Substitutions in a minibinder against a C-lysozyme inhibitor

The target was the C-lysozyme inhibitor from Paenalcaligenes hominis.

Target sequence: MNKKIRLISLLCSAIWLATPIAYSAEKSLPTFENQYLSDITEQSKDLAKSYTNLTQVASKTATWLPTYGVATPGVKVLVNEKEYIAFGGCEPHNCPNSSYVVVLDPSTQQFIKGAVRYETKTDEASHQTQLVWLGDYDEDFVPIIWNQFYPMN

Starting binder sequence: MSLLVVLSRYTGLSAEEIERVIRKFLKQEGEDRARAYARSFVLRAAEARGEPPSEEDLDEVAREVVEEVRR

In silico complex, binder last:
């Protein structure tokens, strides 16, 4: 049956050929889990542009965002049973008070949601949190973005 | 007044956002998951106030938050 692969283009009946998709079942999807933003955006101009488009509304104030700050590797998250990759980081030399989360949809390879967190001291013992949402607001993403800022374990 | 309003002063989330998150988990994943998020909101609010709570107080207030949402 070794001829089947060479006959795929010649035969309409995809007998064993199954579909070309059967052969593309070999792990063709890139994984973003455990990768760094700087690495994946260096390897893909489309990802770099998507990150910039998502974050530019905040990057004028948070001028460290374009270079990812002190970044953490991507982690898998679920929103409505669909897998996404959350990336995060914080402001160099100010991580307790300033950090971000961005969420990659791996099926489209687009950064679609995120938030920037700011902590501002209000008096000697208390502070105020501000969250600036990135992308079109969708409350379904609030829990996983919150959990990236404040892990529950 | 409302626990949700109190939480909204310190978390960066509106009271409506907090309610919707908790209600979504009550409907879709059950009470344990909803309480985990309520607990996280309460903890962040307490830390923002400079008043770290005991684990028992966290769990109790988290339960009260969920019950307030459930009505």
């Amino acid at each position: 049956m070794n001829k089947k692969i060479r006959l795929i283009s010649l035969l309409c009946s995809a007998i064993w050929l199954a579909t070309p998709i059967a052969y593309s079942a070999e792990k063709s999807l890139p994984t973003f889990e455990n990768q760094y933003l700087s690495d994946i955006t260096e390897q893909s101009k489309d990802l770099a542009k998507s990150y910039t488009n998502l974050t530019q509304v905040a990057s004028k104030t948070a001028t460290w965002l374009p270079t990812y700050g002190v970044a953490t590797p991507g982690v898998k998250v679920l929103v409505n049973e669909k897998e996404y990759i959350a990336f995060g980081g914080c402001e160099p030399h100010n991580c307790p008070n300033s950090s971000y989360v961005v969420v990659l949809d791996p099926s489209t390879q687009q950064f679609i949601k995120g938030a920037v967190r700011y902590e501002t001291k209000t008096d000697e013992a208390s502070h105020q949190t501000q969250l600036v949402w990135l992308g079109d607001y969708d409350e379904d993403f609030v829990p996983i973005i919150w959990n990236q800022f404040y892990p529950m374990n | 007044m409302s626990l949700l309003v109190v939480l909204s002063r310190y978390t960066g989330l509106s009271a409506e956002e907090i309610e919707r998150v908790i209600r979504k988990f009550l409907k879709q994943e059950g009470e344990d998951r909803a309480r985990a998020y309520a607990r996280s909101f309460v903890l962040r609010a307490a830390e923002a106030r400079g008043e770290p709570p005991s684990e028992e107080d966290l769990d109790e207030v988290a339960r009260e938050v969920v019950e307030e949402v459930r009505r």

Nothing was measured at the bench; all structures and effects on binding were computed predictions.

The first candidate, R20P/A48Y, was predicted to bind far worse than the starting design, which served as the reference. In binder helix 2, proline gave up the salt bridge from R20 to target E139 and probably strained the helix. In helix 3, Y48 hydrogen-bonded to target E119 and lay against H127, but the main-chain bond to H127 was gone. Either substitution could have done the damage.

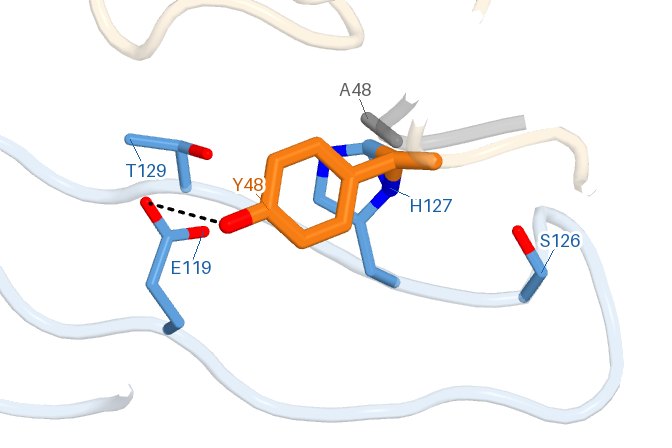
A48Y, with the old side chain in gray, the new one in orange, and target E119, S126, H127 and T129 in blue. The close-ups each come from a single predicted structure, whose polar contacts are dashed; a bond that most other predictions lack is treated as absent in the text.

The computed effect of L13K/S40T on binding was strongly negative. L13, in the loop after binder helix 1, had nestled against target L131, W133 and W146, whereas lysine only grazed W133. T40 in helix 3 lost the serine's hydrogen bond to target W146, and the binder adopted a different pose. A charged side chain was probably a poor match for that hydrophobic patch.

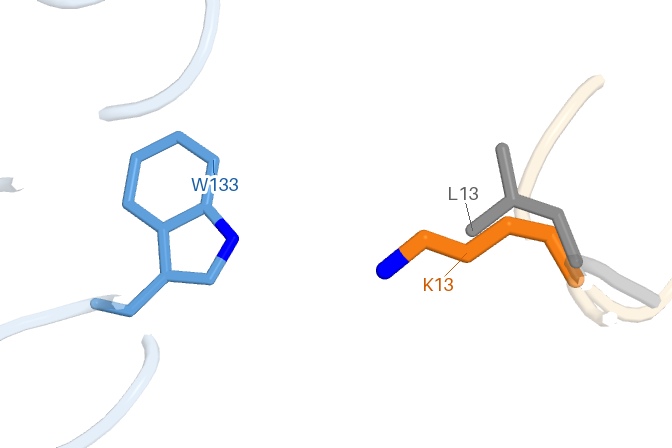
L13K near target W133, with the old binder superposed on the new pose.

S40K/R44F was modelled as a far worse binder than the reference. On helix 3, K40 hydrogen-bonded to target N147 in place of W146, while F44 leaned on target W146 and Y150 as the arginine had. Losing the serine's bond or the charge at binder position 44 may have mattered, but the two were not separated.

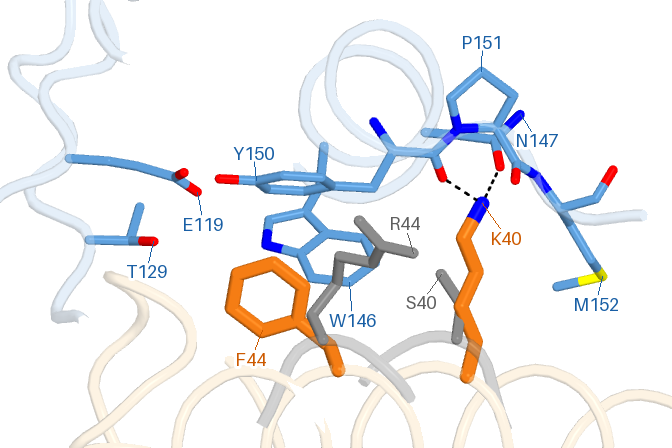
S40K and R44F with target E119, W146, N147, Y150 and M152.

Next to the reference, T11F/K24T/R44M was predicted to bind far worse. No reliable complex emerged, so only the old contacts offered clues. Binder T11 and R44 had both rested on target W146, and K24 in helix 2 had made a hydrogen bond to target N80 and a salt bridge to D140, which a short, neutral threonine could hardly reproduce.

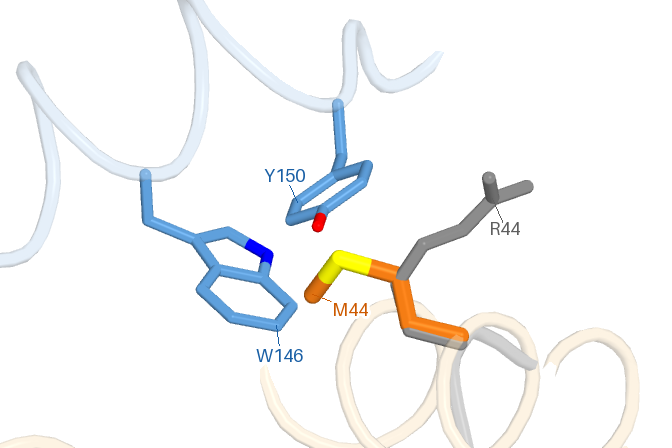
R44M beside target W146 and Y150, with the variant superposed on the earlier pose.

R9Q/T11I/R44K had a positive effect on predicted binding and became the reference. K44 stayed against target W146 and Y150 while adding a salt bridge to E119 and hydrogen bonds to H127 and T129. Lysine seemed to suit this boundary, with its methylenes beside the rings and its amine among polar partners. In the binder's loop, I11 offered target W146 a more hydrophobic neighbour. In helix 1, Q9 gained a backbone hydrogen bond to target Q128, and Y10 paired its main chain with that of target T129. No single substitution could be given the credit.

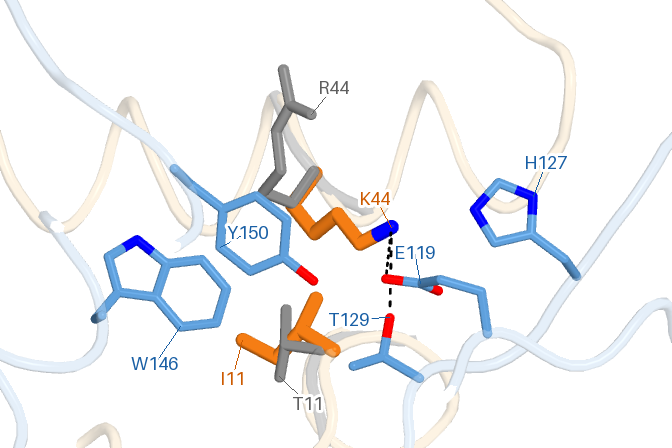
R44K and T11I among target E119, H127, T129, W146 and Y150.

F25W/A48L came out as a far worse predicted binder than this new reference. W25 in helix 2 still met target P143, and L48 reached target E119 while keeping its hold on H127. However, binder Y10 lost a backbone hydrogen bond to target T129, and binder Y37 lost its bond to target P143 and its contact with W146. The larger indole may have nudged the surrounding interface out of register.

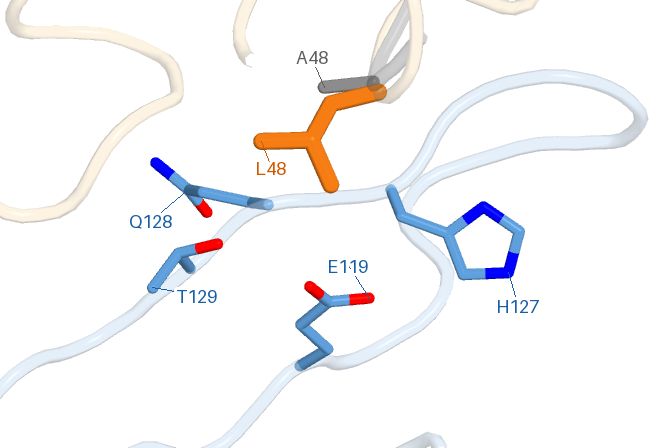
A48L with target E119, H127, Q128 and T129.

Compared with the reference, L13T/K44I/E47V was expected to bind far worse, and it could not be placed on the target with any certainty. Threonine shrank the loop residue that had covered target L131, W133, V142 and W146, and isoleucine could not supply the lysine's polar bonds. Both looked more costly than replacing binder E47, which had only brushed target H127.

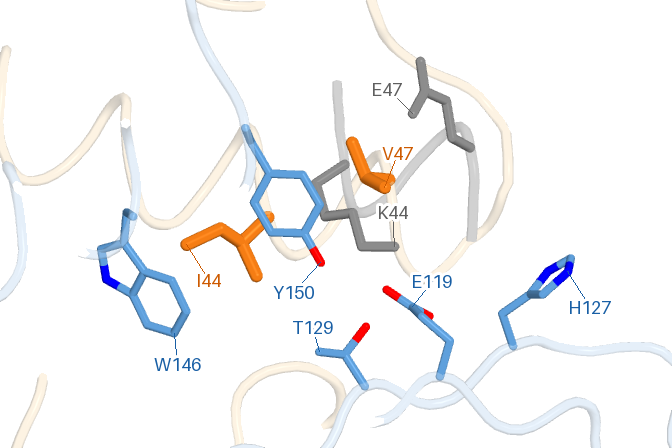
K44I and E47V with target E119, H127, T129, W146 and Y150.

The predicted effect of A36Y/Y37N, both in helix 3, was strongly negative. Y36 gained a fuller contact with target M152, but N37 scarcely reached target P143, where the tyrosine had bonded to the backbone and spread across P143, W146 and M152. A small polar residue probably left this nonpolar surface poorly covered.

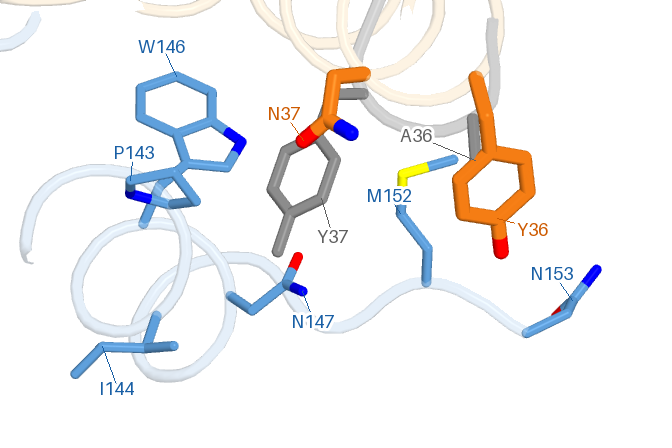
A36Y and Y37N facing target P143, W146, N147 and M152.

G12M/F41W was computed to be a far worse binder than the reference, with no dependable bound arrangement. G12 in the binder's loop had lain at the edge of target T129 and L131, and F41 in helix 3 had rested on target W146. Added bulk at either site, or loss of glycine's backbone freedom, could have spoiled the fit.

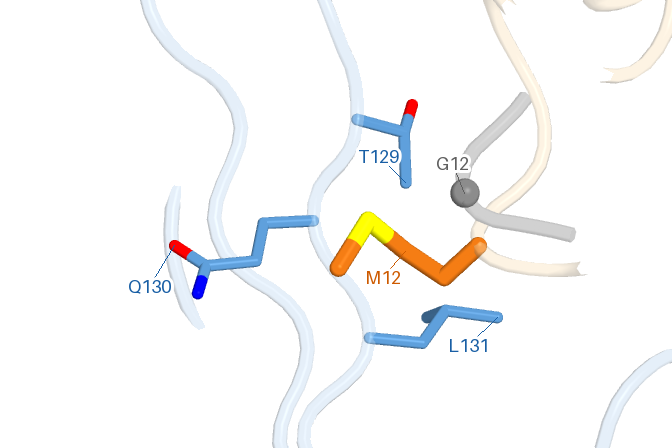
G12M near target T129, Q130 and L131, with the variant superposed on the earlier pose.

Next to the reference, R20Y/A48L was predicted to bind better, and both substitutions were carried forward. Y20 exchanged the salt bridge to target E139 for contact with E139 and D140 and a hydrogen bond to D140. L48 extended over target E119 and H127 while preserving the main-chain bond to H127. The gain came although binder Y10 and K44 each lost a hydrogen bond to target T129. Since A48L had also been part of F25W/A48L, the tryptophan now looked the likelier cause of that earlier loss.

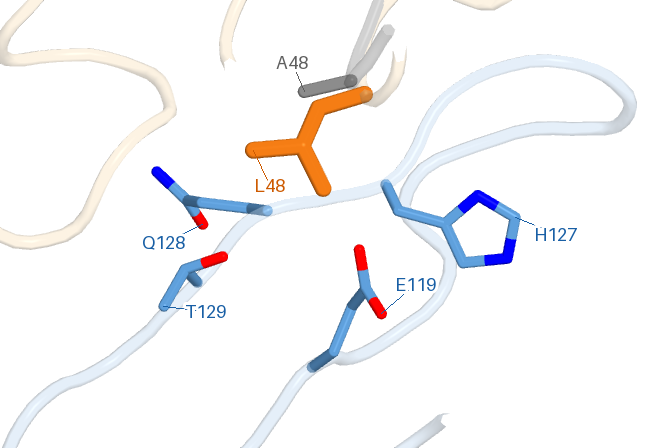
A48L beside target E119, H127, Q128 and T129.

Q9R/L13R had a strongly negative effect on modelled binding and yielded no trustworthy pose. Q9R merely restored the starting residue, so suspicion fell on L13R. Like the earlier lysine, it put a charge where leucine had met the target's hydrophobic L131, W133, V142 and W146.

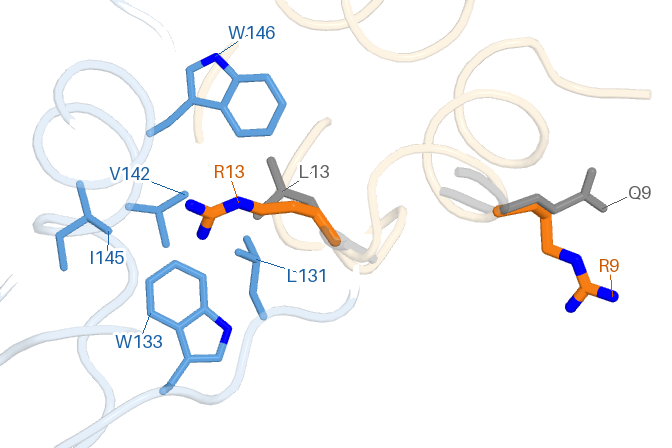
L13R and Q9R with target L131, W133, V142 and W146, the variant superposed on the earlier pose.

Y10F/Y37A/L48A was a worse predicted binder than the reference. Binder positions 9, 10 and 12 lost their backbone hydrogen bonds to the target strand at Q128 and T129. A37 gave up nearly all of the tyrosine's contacts, and A48 no longer reached target E119. New contacts from binder F25 to target M152 and from binder K44 to target T129 apparently did not compensate.

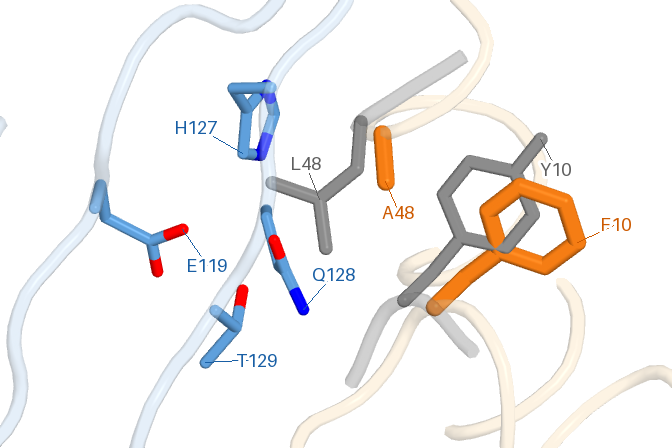
L48A and Y10F alongside target E119, H127, Q128 and T129.

L3M/E17Q/Y20R was predicted to bind about as well as the reference, which was retained. Binder position 3 made no lasting contact with either side chain, Q17 in helix 2 kept the glutamate's hydrogen bond to target Y137, and R20 recovered its salt bridge to target E139. That acidic edge seemed to accept arginine or tyrosine, which suggested that L48 had supplied much of the gain in R20Y/A48L.

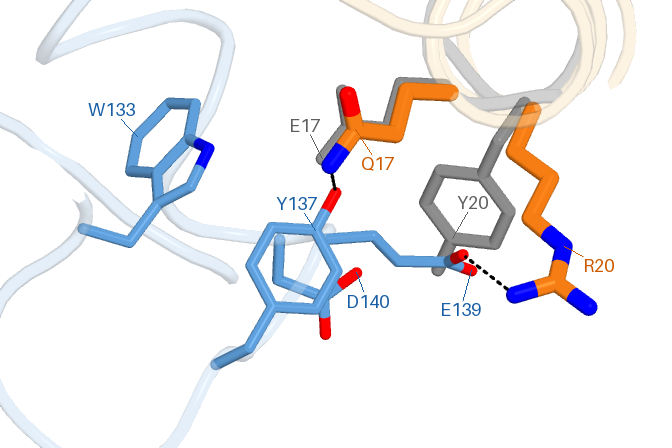
Y20R and E17Q with target W133, Y137, E139 and D140.

The computed effect of I11L/L13Y on binding was strongly negative, and the complex could not be modelled convincingly. Both loop residues had touched target W146. Tyrosine may have been too large or too polar for the site that binder L13 had filled, although the altered branching at position 11 could also have contributed.

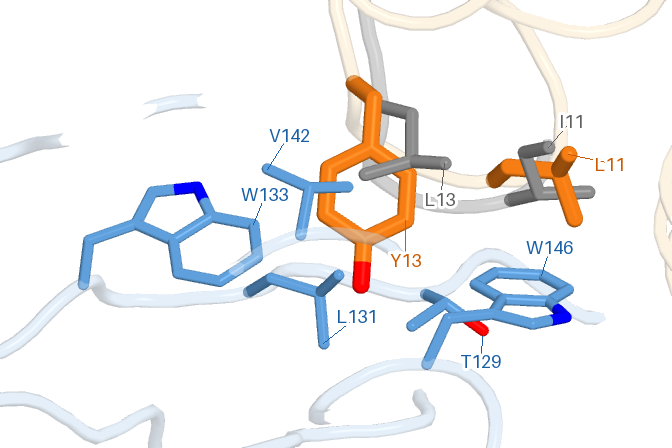
I11L and L13Y near target L131, W133, V142 and W146, with the variant superposed on the earlier pose.

E17Q/F41M/R49K was modelled as a far worse binder than the reference. The contacts did not explain this: Q17 still bonded to target Y137, M41 still lay on target W146, and K49 in helix 3 gained a backbone hydrogen bond to target S126. As E17Q had already been tolerated, exchanging the rigid ring of F41 for a flexible chain was a plausible cause.

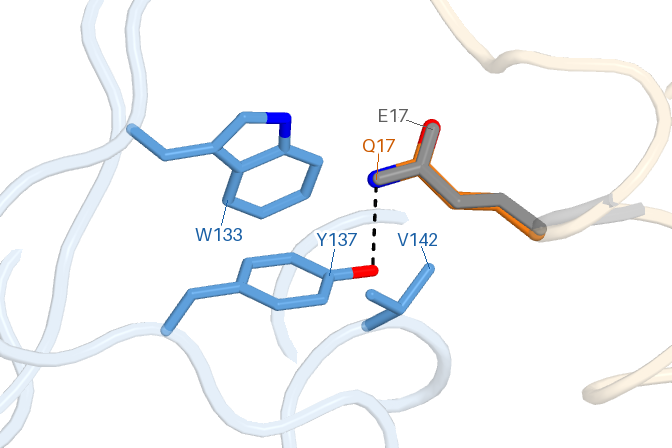
E17Q with target W133, Y137 and V142.

Against the reference, Y20R/Q28K/F41M was predicted to bind far worse. R20 paired with target E139, K28 in helix 2 found no stable partner, and M41 remained on target W146. Hydrogen bonds from binder K24 to target N80 and from binder Y37 to target P143 disappeared. F41M was common to this candidate and the previous one, strengthening the inference that the phenyl ring mattered, perhaps by bracing its neighbours.

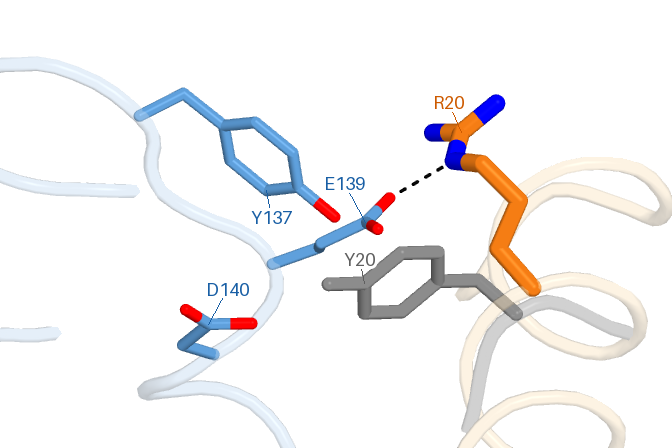
Y20R beside target Y137, E139 and D140.

The effect of E17Q/Y37L on predicted binding was roughly neutral, and the reference stood. L37 kept only the contact with target P143, and Q17 touched target Y137 without a hydrogen bond. Binder L13 lost target W146 and binder Y20 lost its bond to target D140, while binder K24 gained a salt bridge to target E139. The tyrosine hydroxyl at position 37 thus seemed dispensable when a hydrophobic side chain still covered the proline.

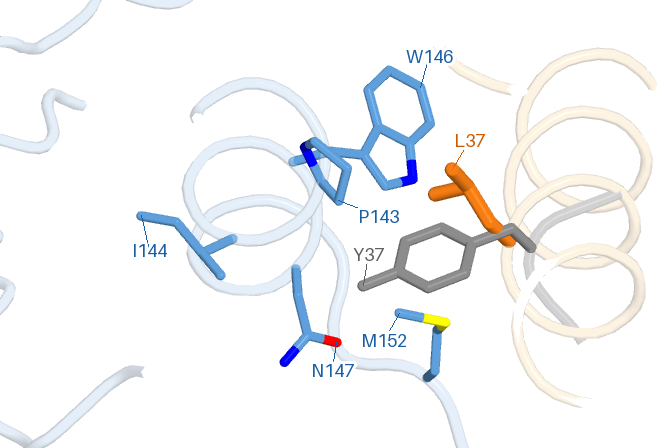
Y37L facing target P143, I144, W146, N147 and M152.

Q28K/Y37L/R49K was computed to be about as good a binder as the reference and was not adopted. L37 again sat on target P143. This time K28 reached target N80 and D140, and K49 made its backbone bond to target S126, perhaps offsetting losses such as the bond from binder E17 to target Y137. The tolerance of both lysines pointed further to F41M as the liability in the candidates that had carried it.

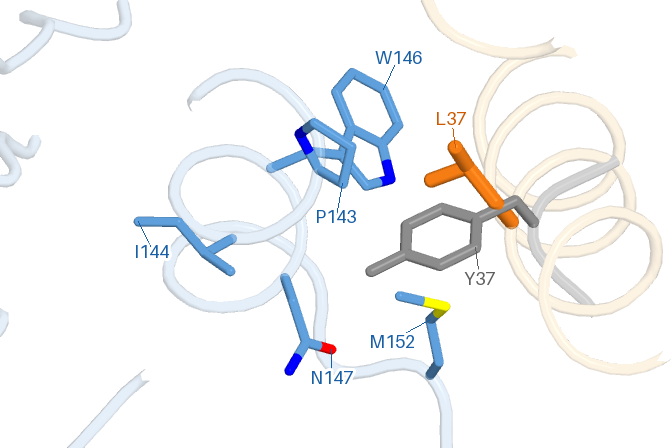
Y37L with target P143, I144, W146, N147 and M152.

Next to the reference, Y37E/R49Q was expected to bind far worse. Q49 stayed as marginal to target A125 and S126 as the arginine had been, whereas E37 barely skimmed target P143, W146 and N147. As with asparagine, the likely trouble was a polar group in place of hydrophobic cover.

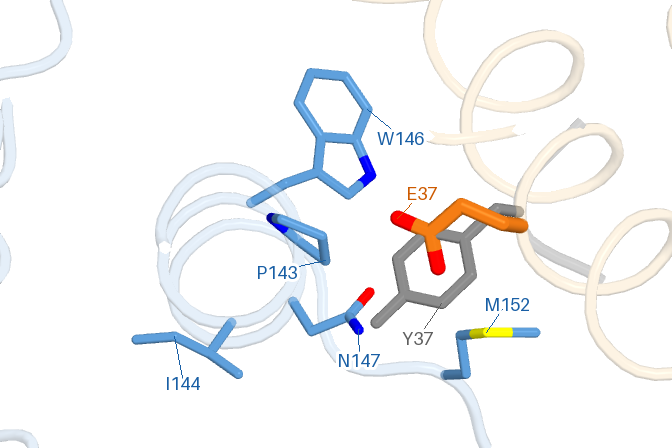
Y37E near target P143, W146, N147 and M152.

The best design overall was therefore R9Q/T11I/R20Y/R44K/A48L. It had a confidently modelled interface and was predicted to bind far better than the starting design.

Final binder sequence: MSLLVVLSQYIGLSAEEIEYVIRKFLKQEGEDRARAYARSFVLKAAELRGEPPSEEDLDEVAREVVEEVRR

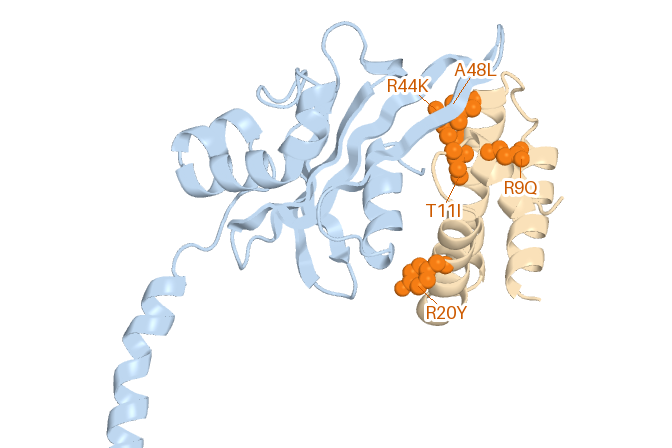
The whole final complex, with the target in pale blue, the binder in pale orange and the side chains that differ from the start as orange spheres.

Taken together, the predictions favored a hydrophobic centre around target W146 and P143, built from binder I11, L13, V21, F25 and F41, with tyrosine or leucine at binder position 37. Beside it they favored backbone hydrogen bonds from binder residues 9, 10 and 12 to the target's Q128 and T129, a lysine at binder position 44 reaching target E119, and a leucine at binder position 48 covering target E119 and H127. The polar rim was more forgiving, accepting glutamate or glutamine at binder position 17 and tyrosine or arginine at 20. Binder S40 and K24 supplied polar bonds to target W146 and to N80 and D140, respectively, and were replaced only in candidates that fared poorly.

Because substitutions always came in groups, the cautions for individual binder positions remained inferences. The predictions argued against charged, smaller polar or aromatic replacements for L13, methionine at 41, extra bulk at 12, 25 or 41, asparagine, glutamate or alanine at 37, and proline within helix 2.